# Reading a minibinder's interface with a Rossmann fold

The binder covers an exposed strand edge and the neighboring helices of its target, an NAD-binding Rossmann-fold sequence from a betaproteobacterial oxidoreductase.

Target: MHRLRLAVVGLGEAGRAHAERLRDHDDCVLAAVCDPVPGAIERVAGYGVPRFHRLAELLDALRPDGVILAMPAASQVEAAL

Starting minibinder: SEVEELLARAGSLFARVEDGHVVFEAPLPDGRIIFELERDADGRIRPRKAPPAARSRGARAFERVWRDIIAP

Here is the predicted structure of the unmutated complex.
């Protein structure tokens, strides 16, 4: 069985919904979360996964299979390329 | 930016790595759009249409995640 390691960038309402669905899905695991805003990242401290403020740091540390972008992330994506 | 415009229409983008490059997928009302980002000569990041078929390992798992989570 192949399970995708997925990260979520942006932990507003939409991003948290994605993260919670990932945690419940058999084909994937929530590998990490990322949000540049400290308040947003602290709201998800209970998820029990690594938390990052910058996407580039997340990608260096974990190399997930995919990332869900649930916020305006152009500068974060640019920095990671 | 074009990425921000796609997010406003779709709510989310999915980015995955395929054969050493990043492929983005967005669920839009009229269907899934698949694209890559490339840096042009000016240093700007712009989207470029990408092939519709993914051939990476776990492609079936990816399609189930897409169906169930990204664009249910």
């Amino acid at each position: 069985m192949h399970r995708l390691r997925l990260a979520v960038v942006g932990l507003g309402e939409a991003g948290r919904a994605h993260a919670e669905r990932l945690r419940d899905h058999d084909d994937c695991v929530l590998a990490a979360v990322c949000d540049p805003v400290p308040g947003a990242i602290e709201r998800v401290a209970g998820y029990g996964v690594p938390r990052f403020h910058r996407l580039a740091e997340l990608l260096d540390a974990l190399r997930p299979d995919g990332v869900i972008l649930a916020m305006p992330a152009a500068s974060q994506v640019e920095a990671a390329l | 930016s074009e990425v921000e415009e796609l997010l406003a229409r779709a709510g989310s983008l999915f980015a995955r790595v395929e054969d050493g490059h990043v492929v983005f997928e967005a669920p839009l009302p009229d269907g899934r759009i698949i694209f890559e980002l490339e840096r042009d000569a000016d240093g700007r990041i712009r989207p470029r249409k990408a092939p519709p078929a993914a051939r990476s390992r776990g492609a079936r798992a990816f399609e189930r995640v897409w169906r169930d989570i990204i664009a249910p």

Every structure and binding effect described here is predicted by computation, not measured. Each round mutates the running best, initially the starting design. Residues belong to the binder unless assigned to the target.

## Round 1: L13I and A61G

Problem: Strand residue L13 contacts target L69 and pairs with its backbone; helical A61 meets target L4. What do these mutations do?

Solution: Predicted binding is essentially unchanged, so neither is kept. I13 preserves both interactions, while G61 only grazes target L4. Backbone pairing probably tolerates either hydrophobic side chain.

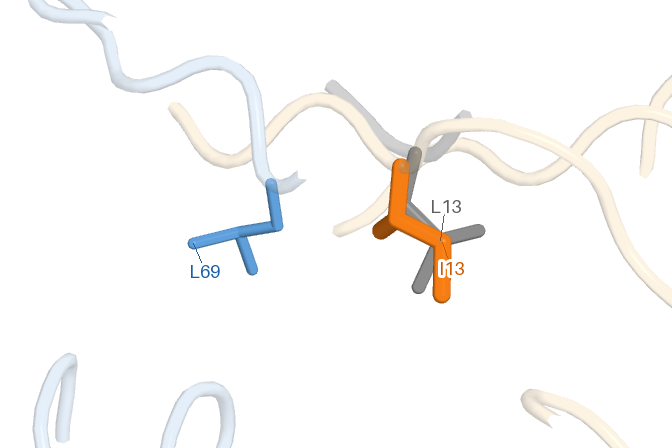
L13I beside target L69, with the old side chain gray, the new one orange and target residues blue. These views use one predicted model apiece and draw its polar contacts as dashes; the discussion ignores those that don't recur across predictions.

## Round 2: R39K and I69K

Problem: R39 brushes target E78, and helical I69 rests against target R21, L22 and H25. How do lysines fare?

Solution: The variant is predicted to bind far worse and is discarded. It cannot be placed reliably. A positive charge beside target R21 and L22 may be unfavorable, though R39K could contribute.

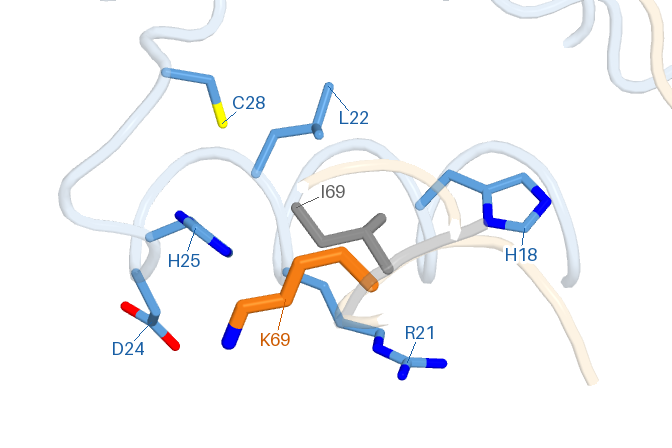
I69K among target R21, L22 and H25.

## Round 3: V3L and I69V

Problem: V3, in the first helix, has no consistent target contact; I69 meets target R21, L22 and H25. What follows from lengthening one and shortening the other?

Solution: The pair is predicted to stabilize the complex and becomes the running best. L3 reaches target A74. V69 keeps isoleucine's partners and adds backbone hydrogen bonds to target H18 and R21. The smaller side chain may let its helix settle closer, but either mutation could be responsible.

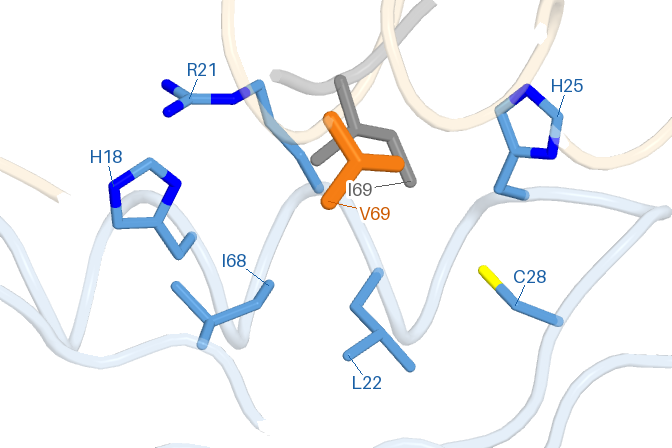
I69V near target H18, R21, L22 and H25.

## Round 4: S12W and A61Y

Problem: Loop residue S12 hydrogen-bonds to target H18, and A61 now touches target D27. What happens with aromatics at both?

Solution: The model predicts much worse binding, and both are dropped. No dependable arrangement emerges. Tryptophan removes serine's hydroxyl, and either large ring could crowd the interface.

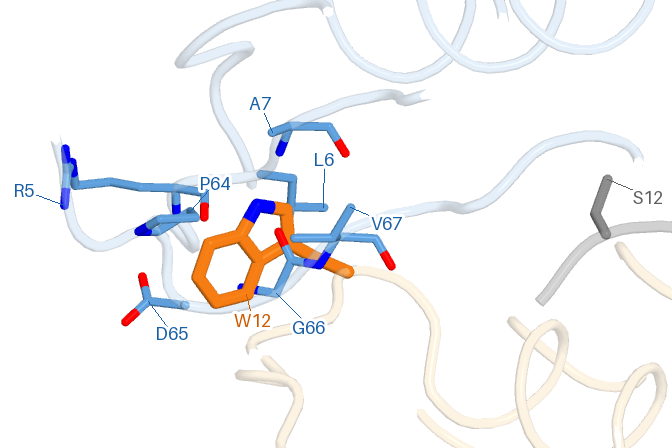
S12W, with the variant overlaid on the earlier design's pose and target R5–A7 and P64–V67 drawn.

## Round 5: I45A and V65Y

Problem: Strand residue I45 touches target E78; helical V65 contacts target L4, D27 and C28. How does the complex respond?

Solution: These mutations are predicted to destabilize it and are rejected. A45 still touches target E78. Y65 turns toward target H18, L22 and I68, hydrogen-bonding to the histidine. The new bond may not repay the loss of valine's contacts or the smaller surface at position 45.

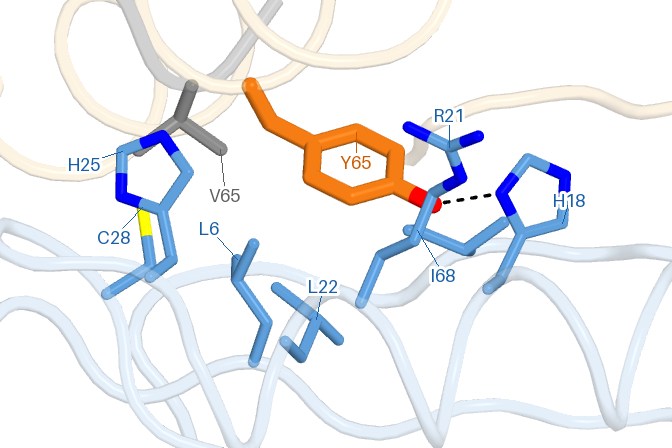
V65Y amid target H18, L22, C28 and I68.

## Round 6: L7Y and A15I

Problem: Helical L7 lies against target P72, A74 and V77, while A15 pairs with the backbone of target V67. What does extra bulk do?

Solution: Predicted binding is worse, so the running best stays. I15 retains the pairing. Y7 hydrogen-bonds to the backbone of target A70 and M71 but leaves target A74 and V77, and S12 loses its hydrogen bond. The ring may displace useful contacts.

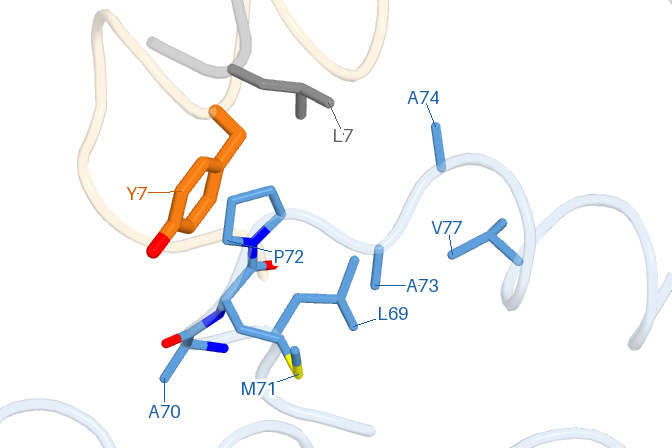
L7Y beside target A70, M71, P72, A74 and V77.

## Round 7: V69E and I70Y

Problem: V69 sits against target R21, L22 and H25, and I70 against target I68. How do more polar replacements perform?

Solution: They are predicted to destabilize the complex severely and are discarded. The binder's placement becomes uncertain. Alongside round 2, this suggests position 69 disfavors either charge, although each test includes another mutation.

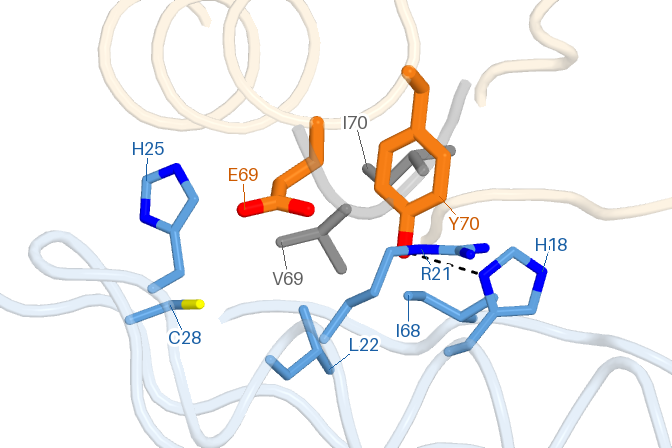
V69E and I70Y near target R21, L22, H25 and I68.

## Round 8: S12T and F14M

Problem: S12 bonds to target H18; strand residue F14 covers target L6, G66, V67 and I68. What is the effect?

Solution: This variant is predicted to bind worse and is set aside. T12 keeps the hydrogen bond, but M14 only skims target V67 and I68. Losing the ring's broad hydrophobic contact is the likelier cause.

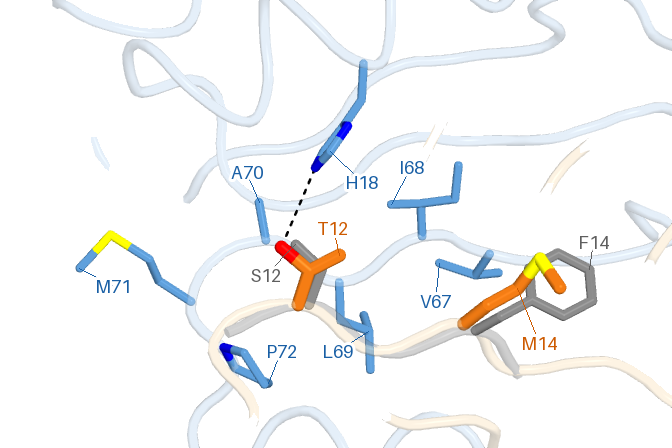
S12T and F14M near target H18, V67 and I68.

## Round 9: V17P

Problem: V17, in the first strand, makes no lasting target contact. What does proline do here?

Solution: Alone, it is predicted to stabilize the complex and joins the running best. P17 merely grazes target D65, which hardly explains the gain. Proline may favor a backbone shape suited to binding.

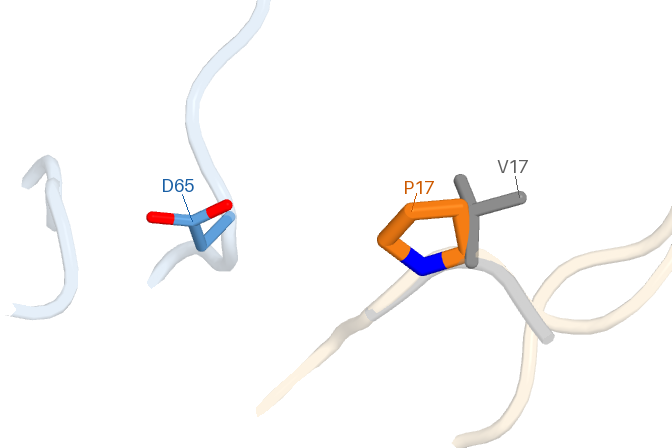
V17P beside target D65.

## Round 10: L7P and A61M

Problem: L7 contacts target P72, A73, A74 and V77; A61 touches target D27. How does this pair fare?

Solution: Binding is predicted to be far worse, and neither is retained. The complex has no trustworthy structure. Proline may disrupt the first helix, while methionine could crowd position 61.

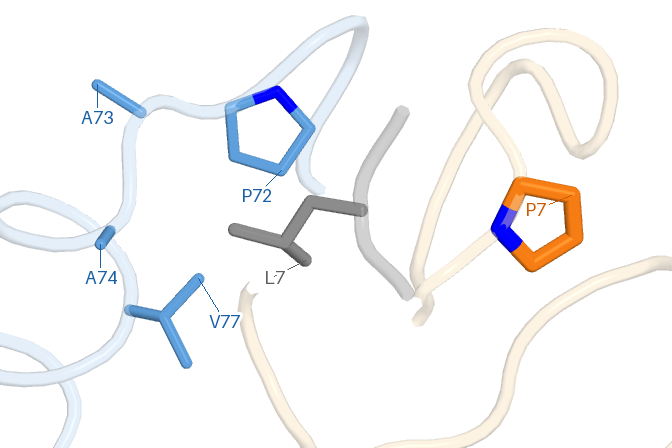
L7P near target P72–A74 and V77, with the variant overlaid on the earlier design's pose.

## Round 11: I34V and I45L

Problem: Strand residue I34 has no regular target partner, and I45 meets target E78. What do conservative replacements do?

Solution: The design is predicted to bind better, and both carry forward. V34 remains without steady contact, L45 touches target E78 and L81, and R39 gains a salt bridge to target E78. Leucine's shape may suit this helix end, though its effect is not isolated.

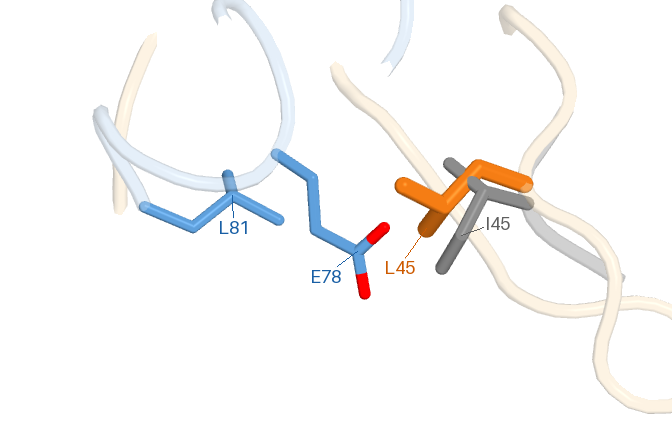
I45L beside target E78 and L81.

## Round 12: L7I and F14Y

Problem: L7 covers target P72–A74 and V77; F14 covers target L6 and G66–I68. How are close chemical relatives received?

Solution: A large predicted destabilization rules out the pair. No reliable binding position is found. Tyrosine may bury an unpaired hydroxyl, or isoleucine's branching may fit the helix poorly.

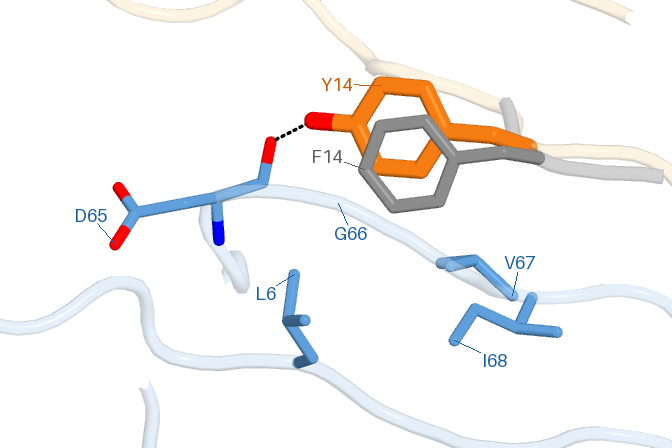
F14Y among target L6 and D65–I68.

## Round 13: F14I and V65L

Problem: F14 spans target L6 and G66–I68, while V65 touches target L4, D27 and C28. What happens when both stay hydrophobic but change shape?

Solution: The result is predicted to bind far worse and is dropped. Its docking is uncertain. Isoleucine may not cover phenylalanine's footprint, and leucine may be too large at position 65.

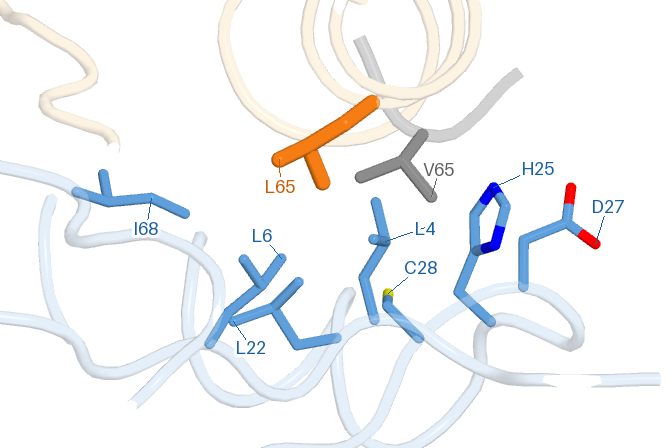
V65L near target L4, L6, D27 and C28.

## Round 14: G58R and F62L

Problem: In the second helix, G58 lacks a stable target contact and F62 meets target L4. What is the outcome?

Solution: Together the mutations are predicted to stabilize the complex, giving a new running best. R58 lightly touches target L4 and D65, L62 keeps target L4, and V65 loses target L4 and D27. These contacts explain little; replacing glycine may steady the helix.

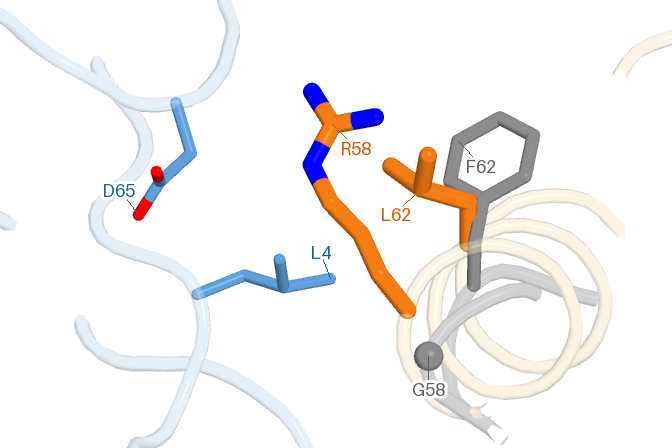
F62L and G58R near target L4 and D65.

## Round 15: L7F and H21R

Problem: L7 rests on target P72–A74 and V77; strand residue H21 has no consistent partner. What changes?

Solution: Predicted binding stays about level, and the running best stands. R21 also lacks steady contact. F7 gains target L69 and M71 but loses target V77, while F24 leaves target A80 and L81. Gains and losses may cancel.

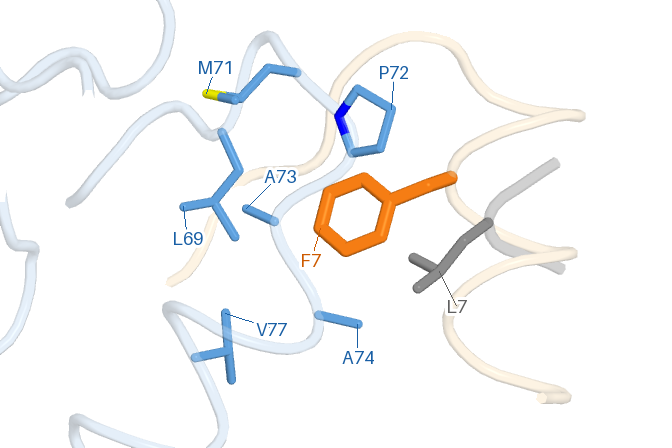
L7F beside target L69, M71–A74 and V77.

## Round 16: L7F and V22I

Problem: L7 touches target P72–A74 and V77, and strand residue V22 touches target L81. How does this combination perform?

Solution: It is predicted to bind much worse and is rejected. I22 retains target L81, F7 shifts to target A70–P72, and L37 loses target V77 and L81. Given round 15, phenylalanine's effect seems to depend on its companions; the added bulk here may pry the sheet from the target helix.

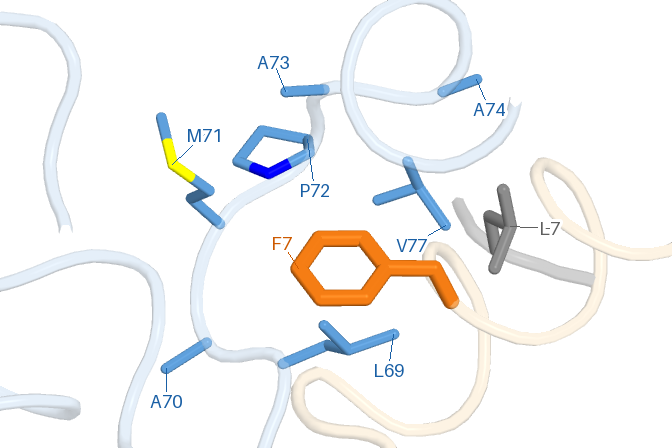
L7F with target A70–A74 and V77.

## Round 17: L7F and L62F

Problem: L7 meets target P72–A74 and V77, and L62 meets target L4. What do phenylalanines at both do?

Solution: They are predicted to destabilize the complex and are not kept. F62 adds target D65, but F7 shifts to target A70–P72, F24 loses target A80 and L81, and L37 loses target V77. Weaker coverage of that helix is a plausible cause.

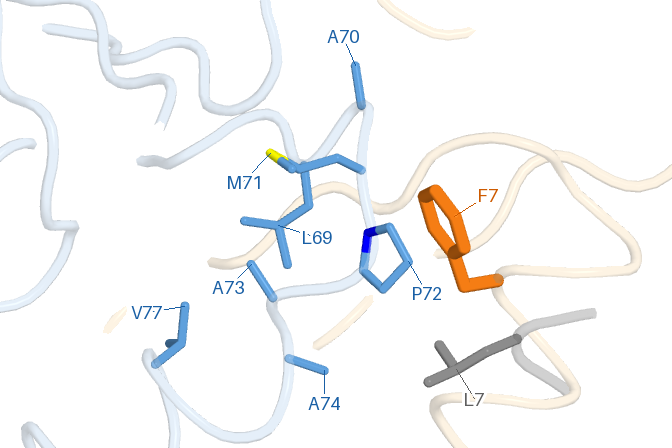
L7F near target L69–A74 and V77.

## What this target wants

The overall best comes from round 14. It carries V3L, V17P, I34V, I45L, G58R, F62L and I69V, and is predicted to bind far better than the start, with a confidently modelled interface.

Final design: SELEELLARAGSLFARPEDGHVVFEAPLPDGRIVFELERDADGRLRPRKAPPAARSRRARALERVWRDVIAP

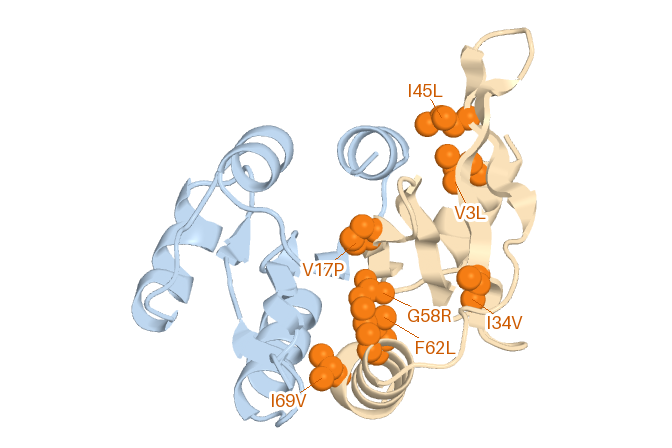
The final complex, with the target pale blue, the binder pale orange and side chains differing from the start as orange spheres.

The predictions favor backbone pairing of L13 and A15 with target L69 and V67, with F14 covering the adjacent hydrophobic patch. On one side, L7, V22, F24, L37 and L45 supply nonpolar contacts across target P72–L81. On the other, they favor leucine at 62 against target L4 and compact residues at 61, 65 and 69. Polar support comes from S12 with target H18, R64 with target D27, and D68 with target H25. Proline at 17 is the only mutation shown to help on its own.

The predictions argue against replacing F14, charging position 69, enlarging 61 or 65, and putting tryptophan at 12. No replacement for L7 appears in an improved design. These cautions all come from paired mutations, so individual blame remains an inference.